The starting design is a nanobody that, as modelled, lies against a mostly helical face of a RidA family protein from Nocardioides.

Target: MEKKAFGPASPAPYSGGVISGDLVFVSGQVGKDPESGETAESVADQTAAALENLKAVLADAGLDLGDVVKTTVFLTDVTTIDEMNAVYRAAFPEPLPCRSTIGVAGLPAPEFKVEIEAVARARS

Starting nanobody: QVQLVESGGGLVQAGGSLRLSCTASGYTGIPKLMAWYRQAPGKERELVAAILSDGFTLYADSVKGRFTISRDNTKNTVSLQMDSLKPEDTAVYYCNALVYDSSRKKFVFFWGQGTQVTVSS

Predicted starting complex, target first:
């Protein structure tokens, strides 16, 4: 078996997650609440929501945030990094994943301020 | 239902001190994170300081060395000691807390209503 898709069903042209060997890739999560469809205004609220969305996708593979080895954080305003870091630091257990943090010109909708993608290690 | 109540705001001279307090109620457990934000007229809300349940702290560069955040987990209270206040610290200060919401089965932020701090020159 070469690679295996998982995650919530979606008409979008990408998988929520993909297992390939020992690694699990999770698509970028934005700060939108999938149940209500709402996106809060603050970077803090959006970071919390993005991390909860990441947790939900990982749970479909029997994993949690402790299995994450790498993240990439996209911010539309990189000067909000401290606000994002406070929430991010609260979510991940030690040892922390390695990380890239990048200021970007925009995300898929204008209200999105943060997006987080992750790579995790599969469990046996 | 979760509620956050700020207190301790007011008018103070430049160089003076204030202590803000915020108490969170209406949930069980300890918030993972409590923080103070501020918003001056015409500006975006910005993080001032944050403190995690394990005691880790973060400060905005503009307040480092002048402000001290602390928390009392037995009372679910976060405080912000503000020393050497400047007119540019004038803002509405908001408390927030990251709390497990059992009905939604996830951690979400709850925000207070805010308390005004005015620093006169």
């Amino acid at each position: 078996m070469e690679k295996k898709a998982f995650g919530p069903a979606s008409p979008a042209p990408y998988s929520g997650g993909v297992i390939s060997g020992d690694l699990v890739f999770v698509s970028g999560q934005v700060g939108k609440d999938p149940e209500s469809g709402e996106t809060a205004e603050s970077v803090a609220d959006q970071t919390a929501a993005a991390l909860e969305n990441l947790k939900a996708v990982l749970a479909d593979a029997g994993l949690d945030l402790g299995d994450v080895v790498k993240t990439t954080v996209f911010l539309t305003d990189v000067t909000t990094i401290d606000e994002m870091n406070a929430v991010y630091r609260a979510a991940f257990p030690e040892p922390l994943p390695c990380r890239s943090t990048i200021g970007v010109a925009g995300l898929p909708a204008p209200e999105f301020k943060v997006e987080i993608e992750a790579v995790a290690r599969a469990r046996s | 239902q979760v509620q956050l109540v700020e207190s301790g705001g007011g008018l103070v001279q430049a160089g003076g001190s204030l202590r803000l307090s915020c108490t969170a109620s209406g949930y069980t457990g300890i918030p993972k994170l409590m923080a103070w934000y501020r918003q001056a007229p015409g500006k975006e809300r910005e993080l001032v300081a944050a403190i995690l349940s394990d005691g880790f702290t973060l400060y905005a560069d503009s307040v480092k060395g002048r402000f001290t955040i602390s928390r009392d987990n037995t009372k679910n209270t976060v405080s912000l000691q503000m020393d050497s206040l400047k007119p540019e610290d004038t803002a509405v200060y908001y408390c927030n807390a990251l709390v497990y919401d059992s009905s939604r089965k996830k951690f979400v932020f709850f925000w207070g209503q805010g308390t005004q701090v005015t620093v006169s020159s």

Nothing here is measured in a lab: every structure is computed, and every effect is judged by prediction. Residues are numbered sequentially along each chain, not by an antibody scheme.

CDR3 reaches the target's helix around Ala48, while CDR1 and CDR2 meet the helix around Ala86. The binder's framework joins in, with Tyr37 and Trp111 hydrogen bonding to target Glu83 and Asp45, respectively. Each variant is built on the working design, the best so far, and compared with it.

## Variant 1

Binder Leu33 in CDR1 rests on target Ala86 and Val87, and Phe109 in CDR3 covers target Ala44, Asp45, Ala48 and Val87. What does L33V+F109S do?

Result: It scores below the starting design. Val33 only grazes the target, and Ser109 trades broad packing for a hydrogen bond to Asp45, which binder Trp111 lets go. Binder Lys32 gains contact with target Ala90, but the smaller side chains probably leave too much nonpolar surface uncovered.

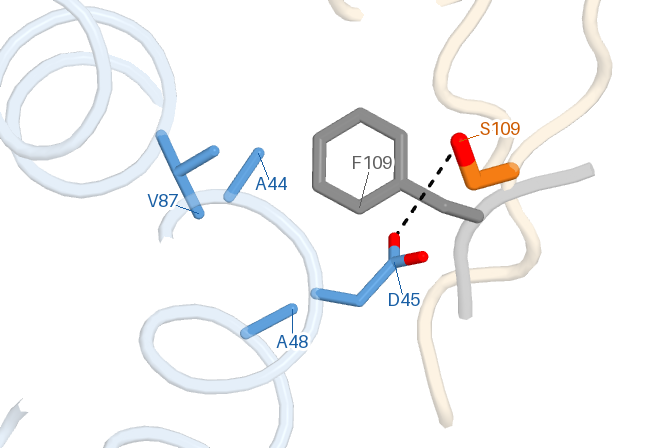
F109S beside target Ala44, Asp45, Ala48 and Val87, with the old side chain gray, the new one orange and target residues blue. Here and below, any dashes link polar atoms that lie close in one sampled model; a bond that most other predictions lack is treated as absent in the text.

## Variant 2

Binder Val108 in CDR3 has no lasting contact with the target. How does V108E fare?

Result: It comes out far behind in the prediction, with no reliable placement of the binder. The contacts do not explain this, though glutamate might disturb the loop that presents Phe107 and Phe109.

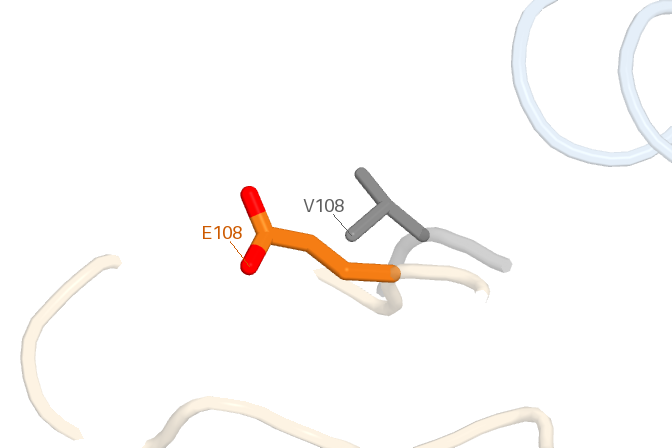
V108E, with no target residue near enough to draw.

## Variant 3

In the binder's CDR2, Ala50 brushes target Ala86 and Phe56 lies against target Arg89, while Phe109 covers the patch around target Ala48. What follows from A50R+F56G+F109T?

Result: The combination is computed to be strongly unfavorable, and its binding arrangement is uncertain. Losing aromatic packing and crowding arginine into an alanine's space are both plausible causes.

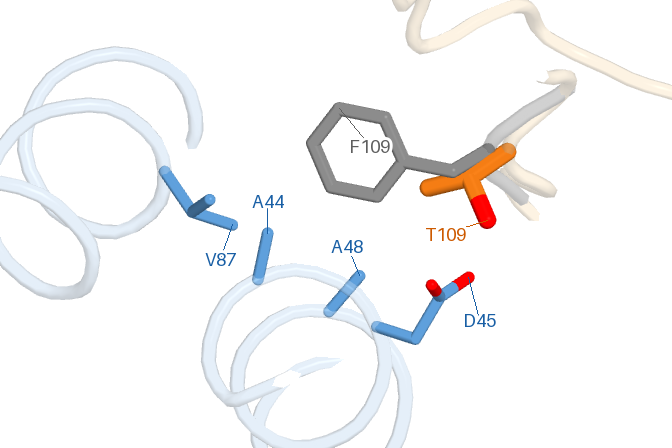
F109T overlaid on the earlier pose, near target Ala44, Asp45, Ala48 and Val87.

## Variant 4

Binder Asp54 in CDR2 forms a salt bridge with target Arg89, and Phe107 in CDR3 makes a backbone hydrogen bond to target Glu52. What is the effect of D54P+F107L?

Result: The pair is predicted to destabilize the complex greatly, leaving no trustworthy pose. Proline cannot form the salt bridge and restricts the backbone, while leucine offers less surface than phenylalanine. Either could be responsible.

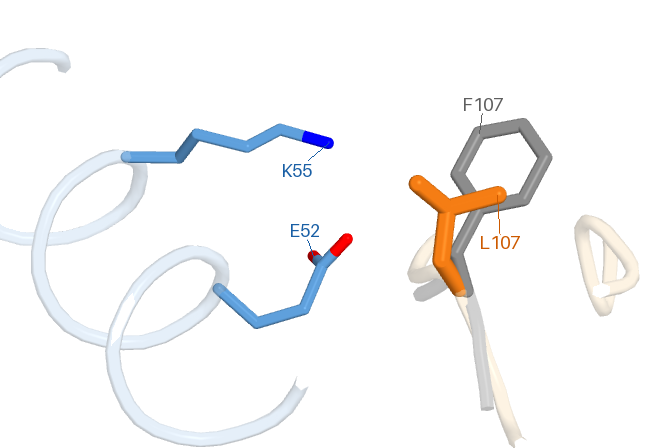
F107L overlaid on the earlier pose, near target Glu52 and Lys55.

## Variant 5

Binder Lys106 in CDR3 pairs with Asp33 in a target loop and leans on target Glu52. How does K106R compare?

Result: It comes out ahead in the prediction and becomes the working design. Arg106 gives up the salt bridge but keeps the Glu52 contact, packs against target Pro34 and hydrogen bonds to target Asn53. Its broad guanidinium group probably reaches more partners while preserving a positive charge in acidic surroundings.

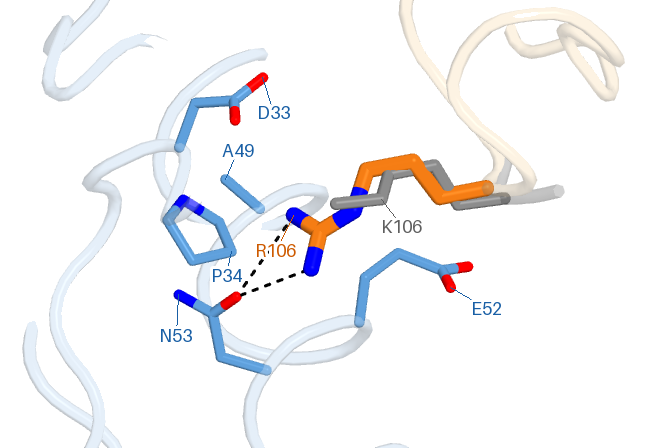
K106R among target Asp33, Pro34, Glu52 and Asn53.

## Variant 6

Binder Leu98 in CDR3 makes only glancing contact with target Ala48 and Val87. What happens with L98G?

Result: The variant scores far below the working design, and the binder shifts. Gly98 has no persistent target contact, Arg106 loses target Pro34 and Asn53, and Phe107 loses its backbone hydrogen bond. Binder Leu47 and Leu58 gain contacts with target Asp82 and Asn85, respectively. Leu98 likely braces CDR3, which flexible glycine cannot do.

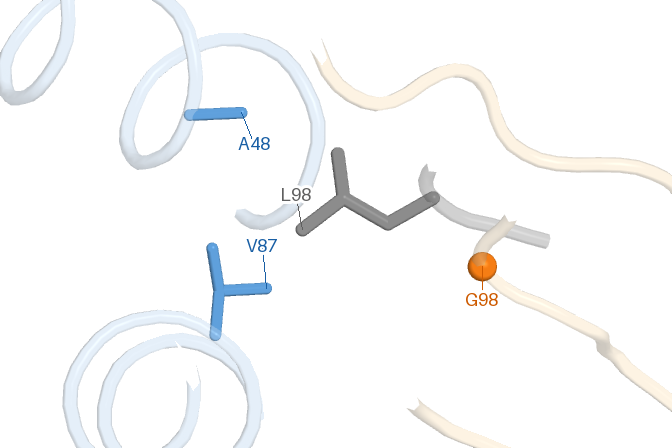
L98G near target Ala48 and Val87.

## Variant 7

Binder Leu52 in CDR2 sits on target Arg89 and Ala90, and Phe56 also touches Arg89. Where does L52T+F56Y land?

Result: It scores about level with the working design and is not adopted. Both new residues keep the old partners, and binder Leu47 regains a contact with target Asp82. This partly polar site seems to tolerate hydroxyl groups, although opposing effects could be cancelling.

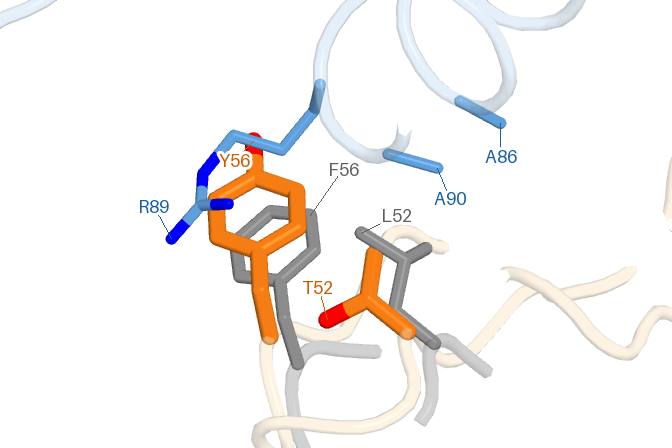
L52T and F56Y beside target Ala86, Arg89 and Ala90.

## Variant 8

Binder Leu52 still rests on target Arg89 and Ala90, while Lys105 in CDR3 has no regular partner on the target. What does L52T+K105R bring?

Result: The pair is computed to be favorable, and both mutations join the working design. Thr52 touches only Ala90, Arg105 makes no lasting contact, and binder Leu47 again meets target Asp82. These contacts offer no clear explanation, and neither mutation is tested alone.

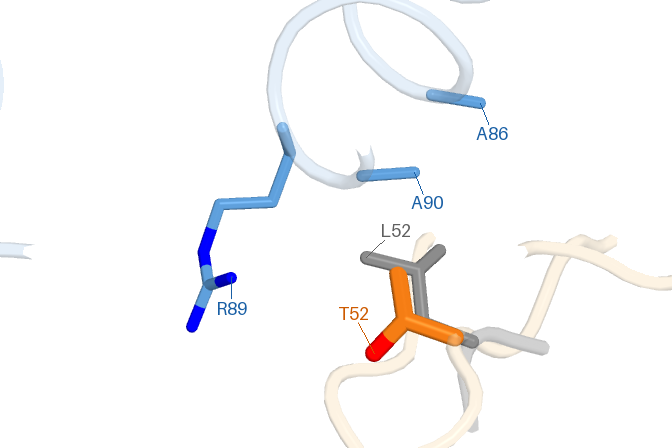
L52T beside target Ala86, Arg89 and Ala90.

## Variant 9

Binder Phe56 lies against target Arg89, and Val99 in CDR3 has no stable target contact. How does F56Y+V99L perform?

Result: It falls behind in the prediction. Tyr56 keeps Arg89 and binder Thr52 now reaches it too, but binder Trp111 loses its hydrogen bond to target Asp45. Leu99 finds no partner. It may alter CDR3 indirectly, though the effects cannot be separated.

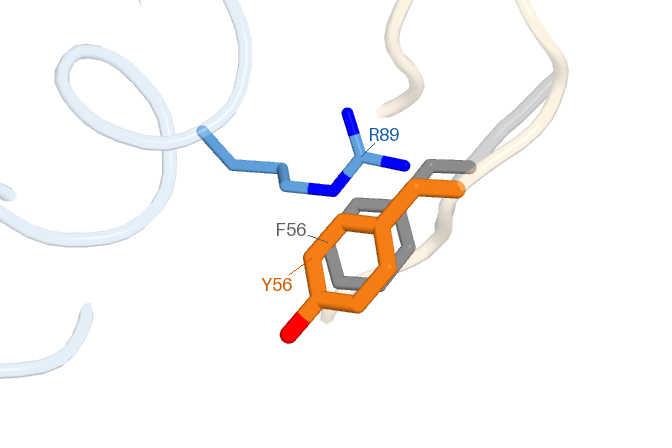
F56Y beside target Arg89.

## Variant 10

Binder Lys32 in CDR1 sits near the like-charged target Lys55, Leu33 touches target Ala86 and Val87, and Arg106 engages target Glu52 and Asn53. What comes of K32M+L33M+R106D?

Result: This set is predicted to destabilize the complex severely, and no dependable pose emerges. Met32 would remove one possible repulsion, but Asp106 would bring negative charge toward target Asp33 and Glu52. That is a likely cause, although the methionines may contribute.

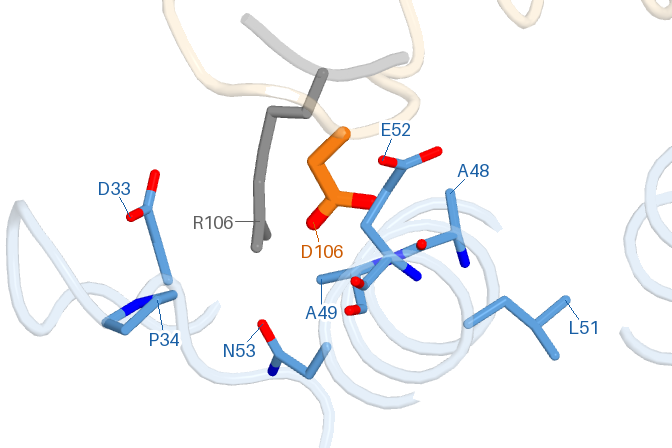
R106D overlaid on the earlier pose, near target Asp33, Pro34, Glu52 and Asn53.

## Variant 11

Binder Leu58 in CDR2 touches target Asp82, Ser102 in CDR3 has no steady partner, and Arg106 meets target Glu52 and Asn53. What is the outcome of L58M+S102E+R106K?

Result: It scores well below the working design. Met58 extends to target Asn85 and Ala86, and Lys106 restores the salt bridge to target Asp33, but binder Phe107 stops packing against target Glu52. Glu102 makes no lasting contact, though its charge may suit this acidic face poorly. The contacts hardly account for so large a drop.

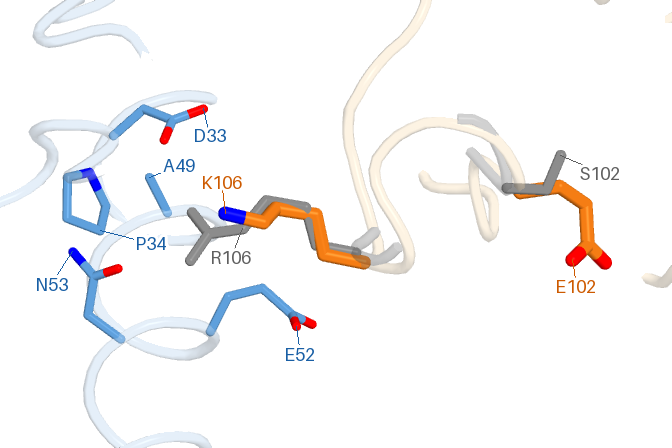
R106K and S102E, shown with target Asp33, Pro34, Glu52 and Asn53.

## Variant 12

Binder Phe109 covers target Ala44, Asp45, Ala48 and Val87. What difference does F109Y make?

Result: This single mutation is computed to be highly unfavorable, and the binder's position becomes uncertain. Tyrosine adds only a hydroxyl, so the site is probably too snug or too nonpolar to accept it.

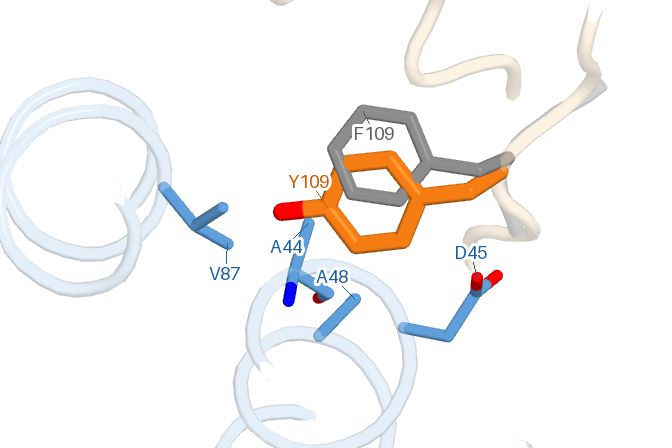
F109Y overlaid on the earlier pose, near target Ala44, Asp45, Ala48 and Val87.

## Variant 13

Binder Thr52 touches target Ala90, and Phe109 spans the patch from target Ala44 to Val87. How does T52R+F109L turn out?

Result: The prediction puts it far behind. Leu109 keeps Ala44 and Asp45 but misses Ala48 and Val87. Arg52 hydrogen bonds to the backbone of target Arg89, yet brings like charges together. Despite extra packing on target Ala86 and Ala90, the binder loses its Asp54 salt bridge and Tyr37 hydrogen bond. Repulsion and an underfilled patch may both matter.

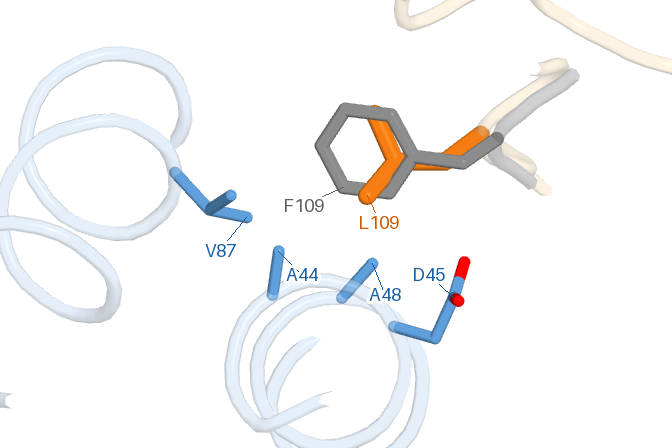
F109L beside target Ala44, Asp45, Ala48 and Val87.

## Variant 14

Binder Thr52 contacts target Ala90, Leu58 contacts target Asp82, and Arg106 contacts target Glu52 and Asn53. What does T52I+L58G+R106E do?

Result: It scores far below the working design, with no convincing pose. As in variant 10, an acid at binder position 106 probably meets repulsion, but removing the Leu58 side chain or enlarging residue 52 could also hurt.

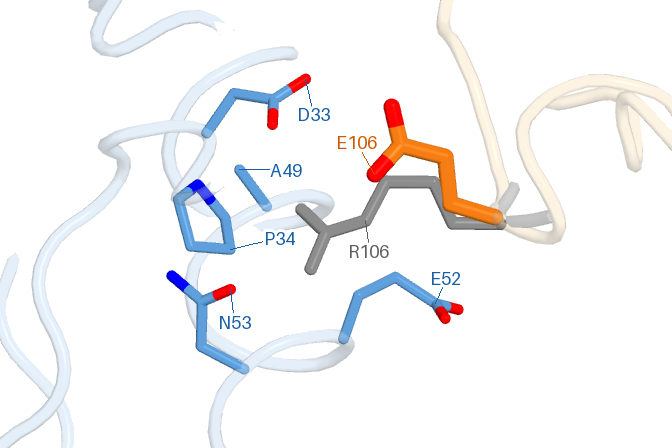
R106E overlaid on the earlier pose, near target Asp33, Pro34, Glu52 and Asn53.

## Variant 15

Binder Pro31 in CDR1 has no consistent target contact, Phe56 rests on target Arg89, and Arg106 meets target Glu52 and Asn53. How does P31F+F56Y+R106K compare?

Result: The combination is predicted to stabilize the complex, and all three mutations are kept. Lys106 forms salt bridges with both target Asp33 and Glu52, Tyr56 stays on Arg89, and Phe31 has no steady partner.

Binder Leu33 trades target Val87 for Ala90, and Lys32 is no longer close to target Lys55. On the other hand, binder Tyr37 loses its hydrogen bond and Asp54 nears the like-charged target Glu94. Replacing proline may reshape CDR1, but no mutation can be credited alone, and F56Y and R106K have each appeared in variants that fell behind.

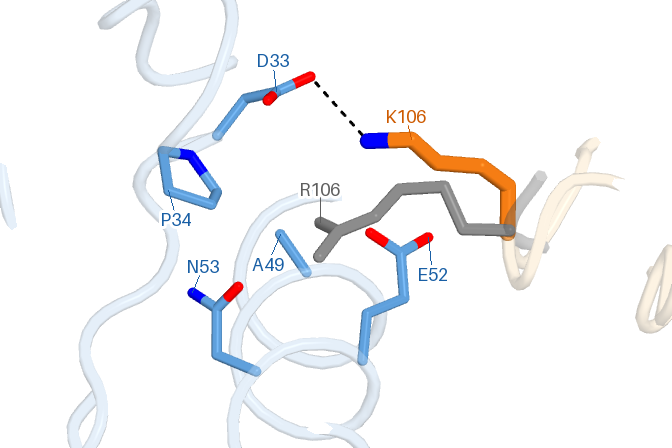
R106K among target Asp33, Pro34, Glu52 and Asn53.

## The final design

Variant 15 is the best overall, scoring far above the start with a confidently predicted interface. It carries P31F+L52T+F56Y+K105R, and position 106 is back to lysine.

Final nanobody: QVQLVESGGGLVQAGGSLRLSCTASGYTGIFKLMAWYRQAPGKERELVAAITSDGYTLYADSVKGRFTISRDNTKNTVSLQMDSLKPEDTAVYYCNALVYDSSRRKFVFFWGQGTQVTVSS

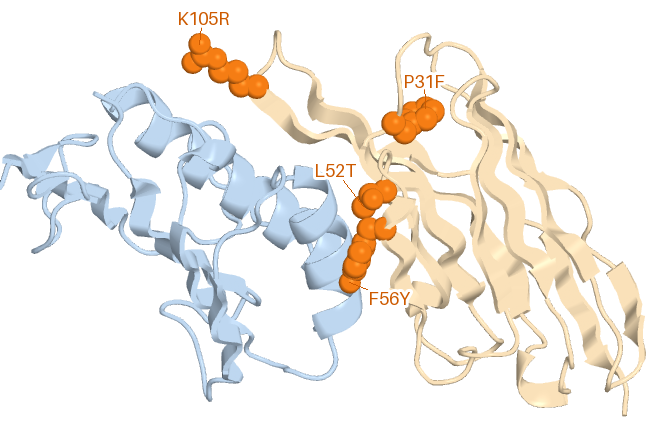
The final complex, with the target pale blue, the binder pale orange and side chains that differ from the start as orange spheres.

## What this target wants

The predictions favor an aromatic CDR3 against the target's alanine-rich surface. Binder Phe109 covers Ala44, Asp45, Ala48 and Val87, and every variant replacing it falls behind, including tyrosine alone. Binder Phe107 packs on target Ala48, Leu51, Glu52 and Ala91, while Tyr100 rests on target Lys55.

They also favor a positive residue at binder position 106, facing target Asp33 and Glu52, with the choice of lysine or arginine apparently depending on the other mutations. Around target Arg89, the favored binder residues are an acid at 54, phenylalanine or tyrosine at 56, and threonine or leucine at 52. Binder leucines at 33, 47 and 58 supply further packing along that helix.

The clearest things to avoid are the binder mutations F109Y, L98G and V108E, each computed to be very costly alone, even though Leu98 and Val108 have little or no direct contact. Acids at binder position 106 and arginine at 52 also look unfavorable, although that evidence comes only from combined mutations.